The starting design is a 69-residue minibinder of three helices, modelled against a bacterial nucleoside deaminase.

Target: MSNSHQIFIEQTIELANQAKVNGNHPFGALLVWDGEVVLTAVNTVNTQNDITHHAELNLISAASRQFSSDELAEMTLYTSTEPCAMCAGAIYWSGIRKVVYGCSANTLGRIAGDSLMIPCREVLVHGAEPTDVIGPLLESEAEKVHHGFW

Starting design: DKKLSAREILDGVRAFVRENGLSPEAATFLNTAFFADDGGAEIIFEHAMSTASPEEREAFERLREILRR

Predicted structure:
Amino acid sequence: MSNSHQIFIEQTIELANQAKVNGNHPFGALLVWDGEVVLTAVNTVNTQNDITHHAELNLISAASRQFSSDELAEMTLYTSTEPCAMCAGAIYWSGIRKVVYGCSANTLGRIAGDSLMIPCREVLVHGAEPTDVIGPLLESEAEKVHHGFW
Amino acid sequence: DKKLSAREILDGVRAFVRENGLSPEAATFLNTAFFADDGGAEIIFEHAMSTASPEEREAFERLREILRR
């Protein structure tokens, strides 16, 4: 596991903490191209009053306006917690094919009692093109933002 | 007058950061300022600024003002 994956996951955890401080759910995500962070996003479900405003969806919505699918296919999406089924679908449609996550959906489900507990790999396996998914990574750190929140 | 490609922006930011001795977090701030309309990059940037030299902070603030045009 490369040191750079750990650095970027740590940054998503910081973004997740900031989302929590701002009154949203504790989720953060970012997009890396050629080793550089080019976009970041956080959960804005509460502040934007929109249940779809997950960190990954916000990220992909912004990214699709700025980058072609060919460019996105060169990038890696990092997220503090495993994408849900909605966000996994958005990832696939965007053209992003490399995903790294911190806290697993299974671990989140044990903490939060989340009812939509399908691993993102099980969604992405149905794509015509394979998606490279790495995770959990730094899970003991990544899960901490969820403790006491739910 | 010619619009820069996303790759040209990425490479230009990288060169700018290197030429000015700025931190890697400055590259994040600059990239996200060119590519996005969200506020997440400022969170990362403010963390980096907490350890920046006075000269580095001044350069960042001038660039931040230019980018907000």

The binder's first two helices lie across the target strands spanning Trp33 to Leu39 and reach the neighboring Phe67. On helix 1, Ala6, Arg7 and Leu10 gather around target Trp33. Arg7 forms salt bridges with target Asp34 and Glu74, and binder Arg14 with target Asp34 and Glu36. On helix 2, Thr28, Asn31, Thr32 and Phe35 follow the target's hydrophobic run of Val37, Val38 and Leu39.

All structures and binding effects here are computed rather than measured, and reflect how a prediction model judges the interface. Each round edits the best design so far, called the template.

## Round 1: Position 35

Phe35Val, on helix 2, is predicted to impair binding. The original ring rests against target Val38, Leu39 and Phe67, whereas the variant cannot be placed reliably. Valine is also hydrophobic, but is probably too short to fill this patch.

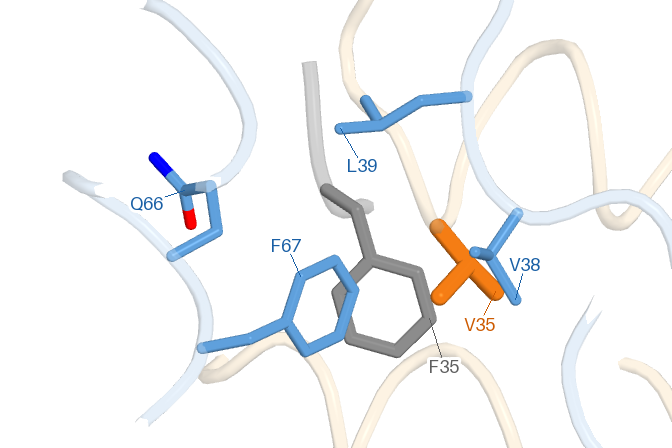
Phe35Val is overlaid on the template's pose, with the old side chain gray, the new one orange, and target Val38, Leu39, Gln66 and Phe67 blue. The close-ups each come from a single predicted structure, whose polar contacts are dashed; the discussion ignores those that don't recur across predictions.

## Round 2: Position 34

With Phe34Asn, also on helix 2, computed binding goes down sharply. Phe34 only grazes target Gln66, so its contacts do not explain why the variant lacks a dependable pose. The ring may instead support the binder's own fold.

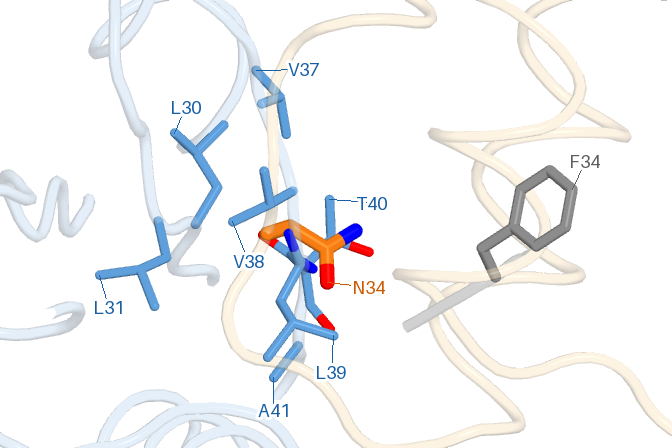
Phe34Asn is overlaid on the template's pose, with target Leu30, Leu31 and Val37 to Ala41.

## Round 3: Positions 7, 31 and 35

Arg7Phe/Asn31Thr/Phe35Gln ranks far lower, and its placement is uncertain. The edits remove the charge that pairs with target Asp34 and Glu74, replace the residue that hydrogen-bonds to the target Val37 backbone, and put a polar amide at the hydrophobic patch. Any of these could contribute.

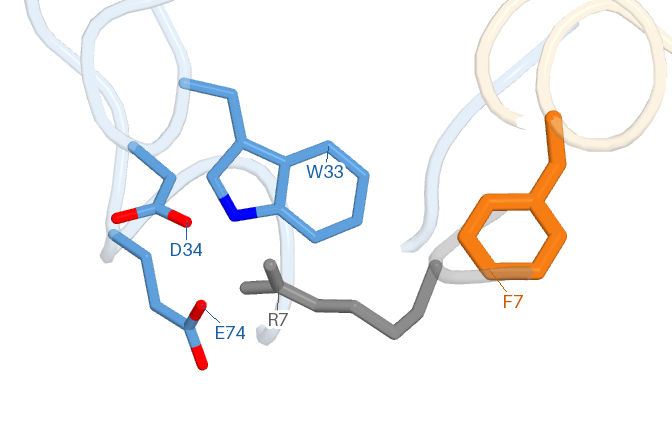
Arg7Phe is overlaid on the template's pose beside target Trp33, Asp34 and Glu74.

## Round 4: Positions 10, 31 and 38

Leu10Phe/Asn31His/Asp38Asn leaves computed binding about level, and the template stays. Binder Phe10 keeps leucine's contacts with target Trp33 and Glu36 and adds Asp34 and Val38. Binder His31 trades the backbone hydrogen bond at target Val37 for a bond to Glu36. Binder position 38 remains unengaged, while its neighbor Asp37 gains a salt bridge to target Arg65. Gains and losses may cancel.

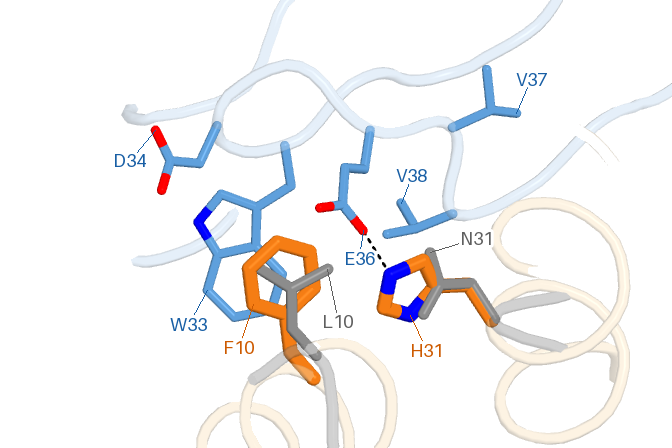
Leu10Phe/Asn31His is shown with target Trp33, Asp34, Glu36, Val37 and Val38.

## Round 5: Positions 6, 31 and 41

Ala6Trp/Asn31Leu/Ala41Thr is strongly disfavored by the calculation, which finds no trustworthy pose. Binder Ala6 sits against target Trp33 and Phe67, where tryptophan may be too bulky, and a leucine side chain cannot supply Asn31's hydrogen bond. Binder Ala41, in a loop, has no stable contact to lose.

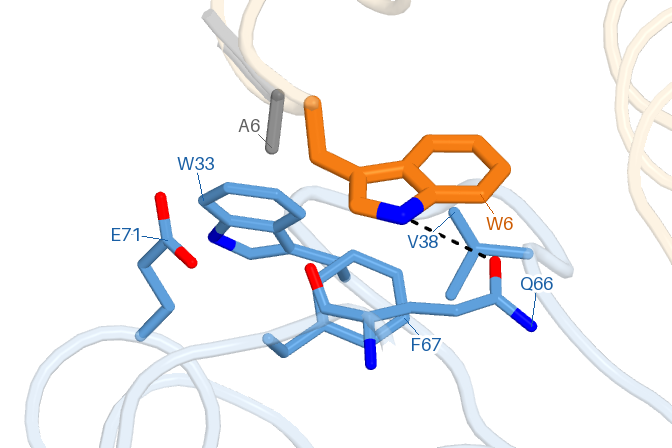
Ala6Trp is shown among target Trp33, Val38, Gln66, Phe67 and Glu71.

## Round 6: Position 43

Ile43Ala, on helix 3, ranks higher and becomes the template. Neither side chain holds a contact with the target, but elsewhere binder Asp37 gains a salt bridge to target Arg65. The benefit seems indirect, perhaps because alanine, a good helix former, changes how the binder's helices settle in this pose.

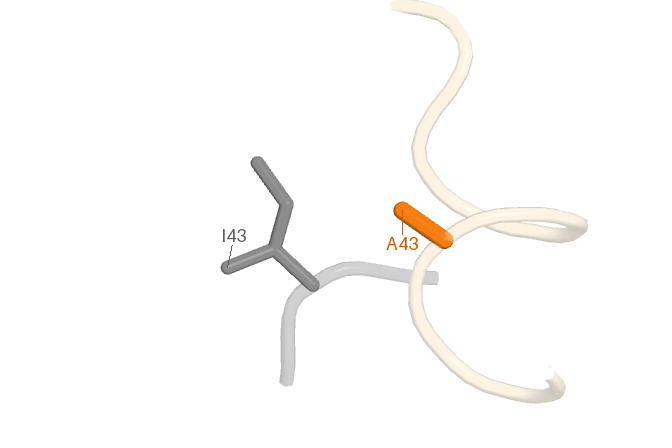
Ile43Ala is shown with the old binder overlaid on the new pose and no target residue near enough to draw.

## Round 7: Positions 6, 32 and 37

Ala6Pro/Thr32Asn/Asp37Asn ranks about the same and is not kept. Binder Pro6 adds target Glu71 to alanine's contacts, and binder Asn32 stays against target Leu39 while gaining hydrogen bonds to Thr40. The binder's neutral Asn37 touches target Arg65 but loses the salt bridge, which may offset those additions.

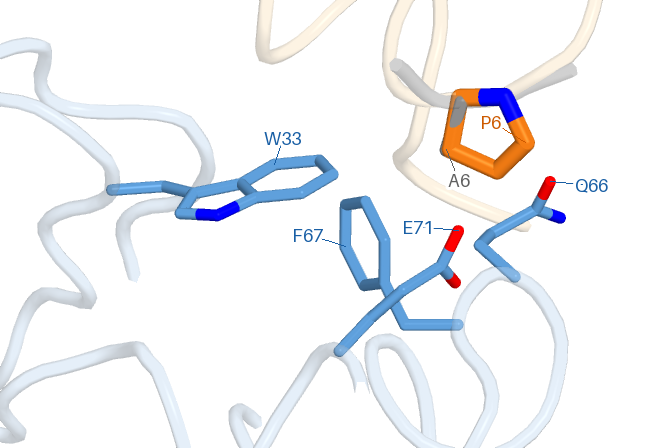
Ala6Pro is shown with target Trp33, Gln66, Phe67 and Glu71.

## Round 8: Positions 6, 14 and 35

Ala6Gly/Arg14Asp/Phe35Gln is predicted to diminish binding greatly, and no reliable pose emerges. Glycine removes the methyl group that meets target Trp33 and Phe67. Aspartate puts a negative charge where arginine pairs with target Asp34 and Glu36, and glutamine again offers a polar group to a nonpolar patch. All three are plausible liabilities.

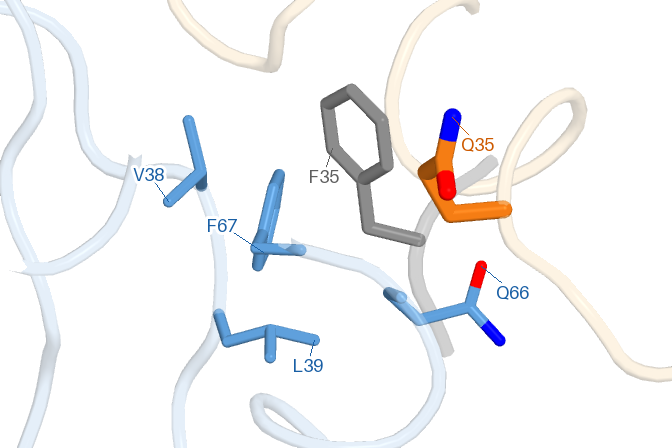
Phe35Gln is overlaid on the template's pose near target Val38, Leu39, Gln66 and Phe67.

## Round 9: Positions 35, 38 and 42

Phe35Met/Asp38Asn/Glu42Pro is predicted to boost binding greatly, and all three edits enter the template. The pose shifts. Binder Met35 keeps the ring's contacts with target Val38 and Phe67 but exchanges Leu39 for Gln66. Binder Asn38 hydrogen-bonds to that same glutamine, where aspartate had no lasting partner, and so does the backbone of binder Gly39. Pro42 stays clear of the target, though proline may suit its place at the start of helix 3.

Binder Thr32 also gains a hydrogen bond to the target Thr40 backbone, while the salt bridges to target Glu74 and Arg65 disappear. A closer fit of neutral groups appears to outweigh those ion pairs.

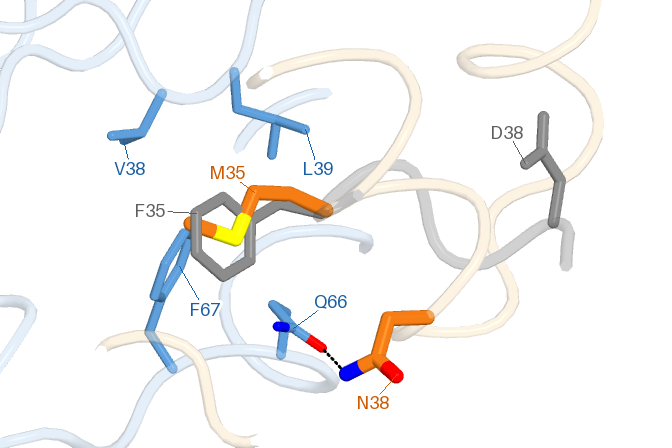
Phe35Met/Asp38Asn is shown with target Val38, Leu39, Gln66 and Phe67.

## Round 10: Position 35

Met35Phe ranks far lower. The restored ring touches target Val38, Gln66 and Phe67, as methionine does, and even adds Leu39, so lost contacts cannot account for the drop. This single reversal shows that Met35 matters in the new template. Its flexible, unbranched chain may adapt to the surface better than a rigid ring.

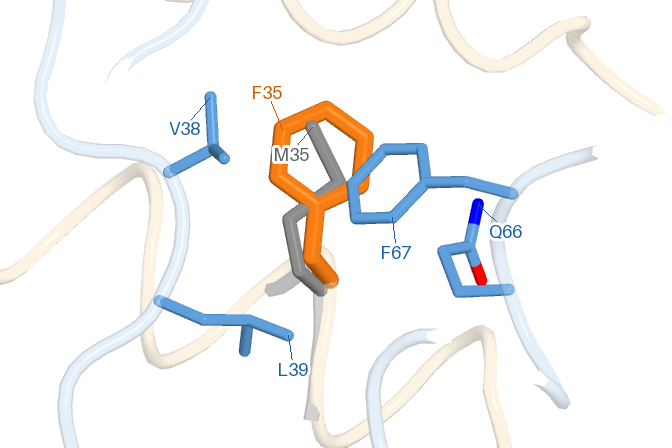
Met35Phe is shown against target Val38, Leu39, Gln66 and Phe67.

## Round 11: Positions 31, 41 and 44

Under Asn31Phe/Ala41Lys/Ile44Arg, computed binding goes down steeply. Binder Phe31 reaches target Phe67 but forfeits the backbone bond to Val37. Binder Lys41 loses alanine's contact with target Ala62, and binder Arg44 merely brushes target Gln66, away from the largely nonpolar surface that isoleucine skims.

The pose shifts, detaching binder Thr32 from target Leu39 and Thr40 and bringing binder Asp11 near the like charge of target Asp34. A regained salt bridge to target Glu74 and a new bond from binder Thr28 to the target Val37 backbone evidently do not compensate.

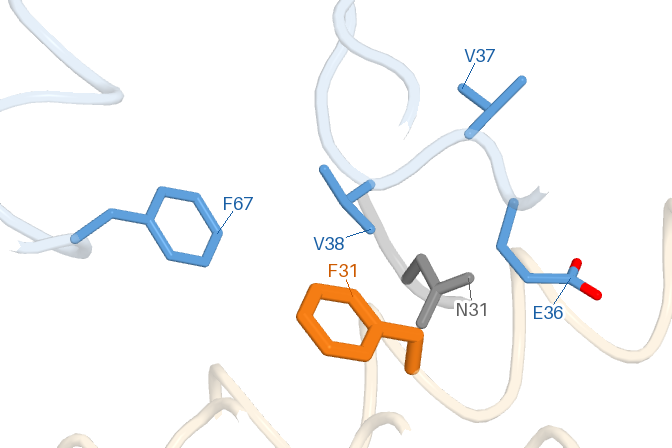
Asn31Phe is shown with target Glu36, Val37, Val38 and Phe67.

## Round 12: Positions 28, 35 and 41

Thr28Leu/Met35Val/Ala41Gln is heavily disfavored by the calculation. Binder Leu28 and Gln41 extend to target Thr40 and Arg65 respectively, while binder Val35 meets target Leu39 instead of Val38. Helix 1 changes partners too, with Ala6 leaving target Trp33 and Arg7 losing its salt bridge to target Asp34. Short, branched valine is a likely contributor given round 1, but it is not isolated here.

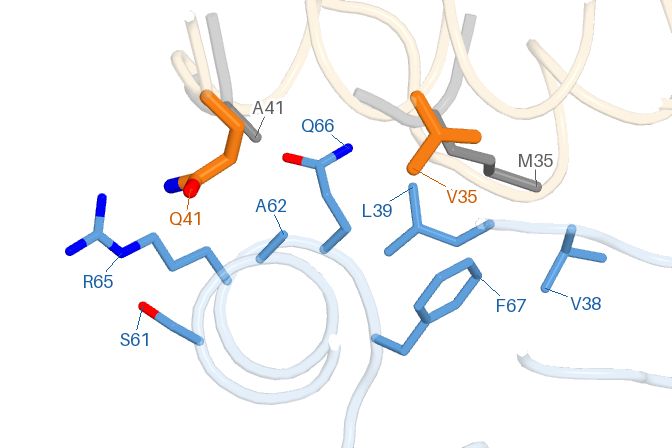
Met35Val/Ala41Gln is shown with target Val38, Leu39, Ala62, Arg65, Gln66 and Phe67.

## Round 13: Position 31

Asn31His is predicted to impair binding. Histidine keeps the contact with target Val38 and adds Glu36, but the hydrogen bond to the Val37 backbone is gone. Asparagine's compact amide probably has the reach and geometry that this exposed strand requires.

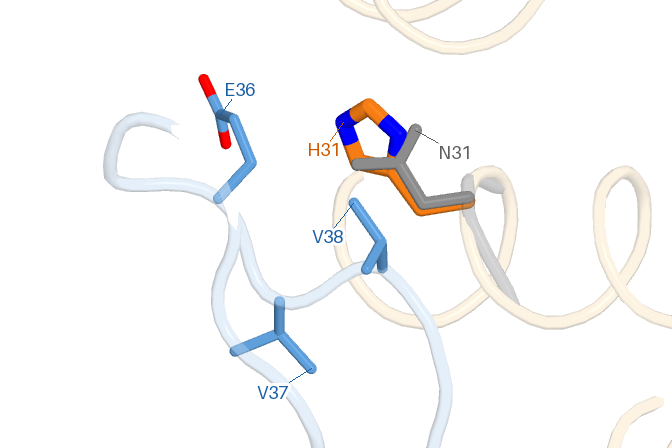
Asn31His is shown beside target Glu36, Val37 and Val38.

## Round 14: Positions 25, 34 and 43

With Glu25Ser/Phe34Leu/Ala43Ile, computed binding goes up, and the variant becomes the template. Binder positions 25 and 34 have no persistent target contact before or after. Binder Ile43 now lies against target Thr44 and Gln48, and binder Ile44 settles onto target Leu39 and Ala62.

The isoleucine removed in round 6 thus returns, plausibly because the intervening shift in pose gives it a surface to meet. The two helix 2 edits may share the credit.

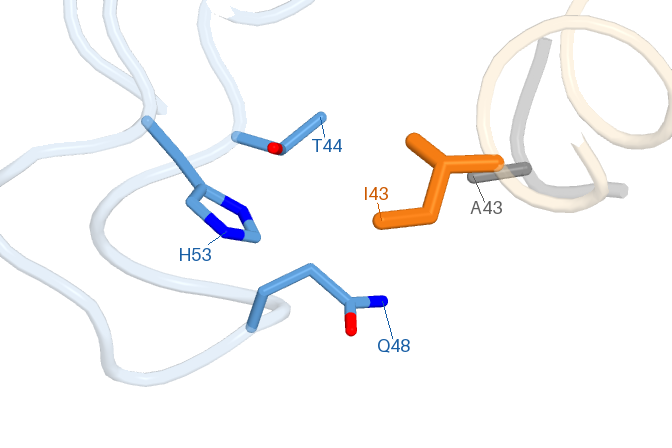
Ala43Ile is shown with target Thr44, Gln48 and His53.

## Round 15: Positions 9, 32 and 41

Ile9Leu/Thr32Pro/Ala41Ile ranks far lower. Binder positions 9 and 41 keep their partners, target Gln66 (faintly) and Ala62. Binder Pro32 spreads across target Val37 to Thr40 but loses threonine's backbone bond to Thr40, and binder Asn31 lets go of target Val37 and Val38. Proline within helix 2 may distort the segment that recognizes the strand.

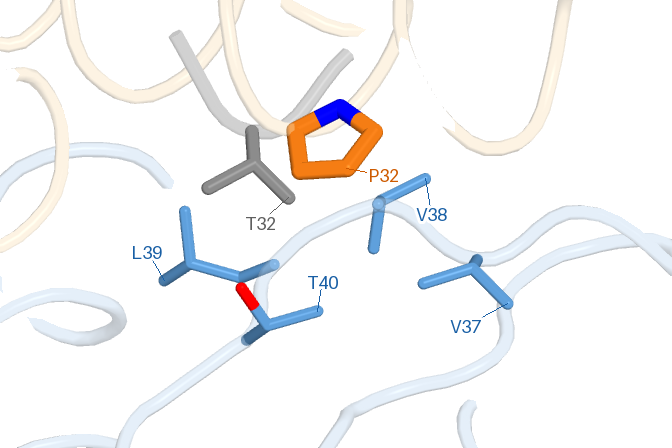
Thr32Pro is shown along target Val37, Val38, Leu39 and Thr40.

## Round 16: Positions 7, 14 and 44

Arg7Gln/Arg14Asp/Ile44Met is predicted to diminish binding severely, and the variant has no credible placement. Both arginines facing the acidic patch at target Asp34 and Glu36 are gone, one replaced by an acid, so attraction probably gives way to repulsion. The effect of replacing binder Ile44, which meets target Leu39, Ala41 and Ala62, cannot be separated.

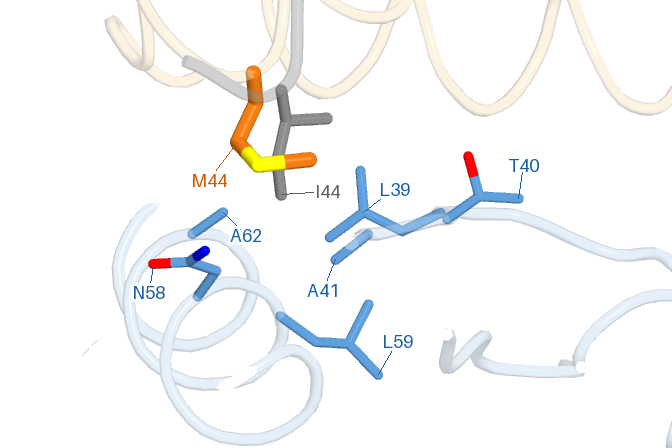
Ile44Met is overlaid on the template's pose near target Leu39, Ala41, Asn58 and Ala62.

## Round 17: Positions 4, 10 and 44

Leu4His/Leu10Lys/Ile44Leu is strongly disfavored by the calculation. Binder position 4 still only grazes target Gln66. Binder Lys10 stays on target Trp33 and forms salt bridges with Asp34 and Glu36, but binder Arg14 loses its own bridge to Asp34, suggesting competition. Binder Leu44 keeps isoleucine's contacts and adds target Asn58, while farther along helix 3, His47 loses a hydrogen bond to target Asn22.

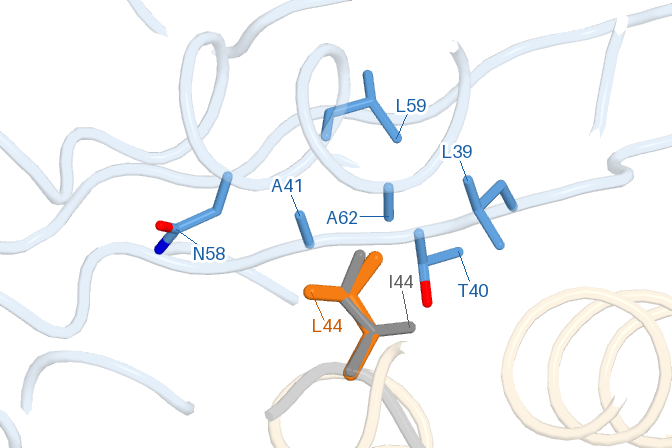
Ile44Leu is shown with target Leu39, Thr40, Ala41, Asn58, Leu59 and Ala62.

## The resulting design

The best design is the template from round 14, which ranks far higher than the start. It carries Glu25Ser/Phe34Leu/Phe35Met/Asp38Asn/Glu42Pro, with position 43 back at isoleucine, and its interface is predicted with confidence.

Final design: DKKLSAREILDGVRAFVRENGLSPSAATFLNTALMADNGGAPIIFEHAMSTASPEEREAFERLREILRR

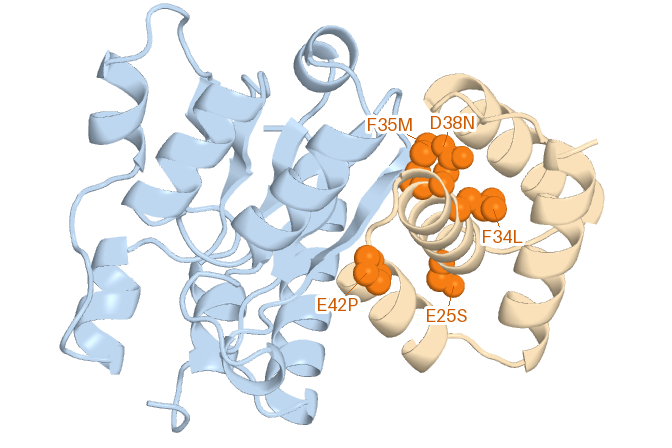
The final complex is shown with the target pale blue, the binder pale orange, and side chains that differ from the start as orange spheres.

The predictions favor a binder that engages this target with all three helices. On helix 1, that means a small residue at position 6 and a hydrophobic one at 10 against target Trp33, with arginines at 7 and 14 facing the target's Asp34 and Glu36 patch.

On helix 2, single edits give the clearest support to Asn31, bonded to the target Val37 backbone, and to flexible Met35, against target Val38, Gln66 and Phe67. Around them, binder Thr32 bonds to the target Thr40 backbone, and binder Asn38 and Gly39 to target Gln66. In the final pose, the binder loop's small Ala41 meets target Ala62. Helix 3 adds nonpolar contacts through Ile43 and Ile44, and hydrogen bonds from His47 to target Gln18 and Asn22.

The calculations disfavor valine or phenylalanine in place of binder Met35, histidine at 31 and asparagine at 34. Combined edits also caution against stripping the arginines, placing proline at 32, or adding positive charge at 10, 41 and 44. Additional contacts are seldom favored when they come at the cost of hydrogen bonds to the target's strand.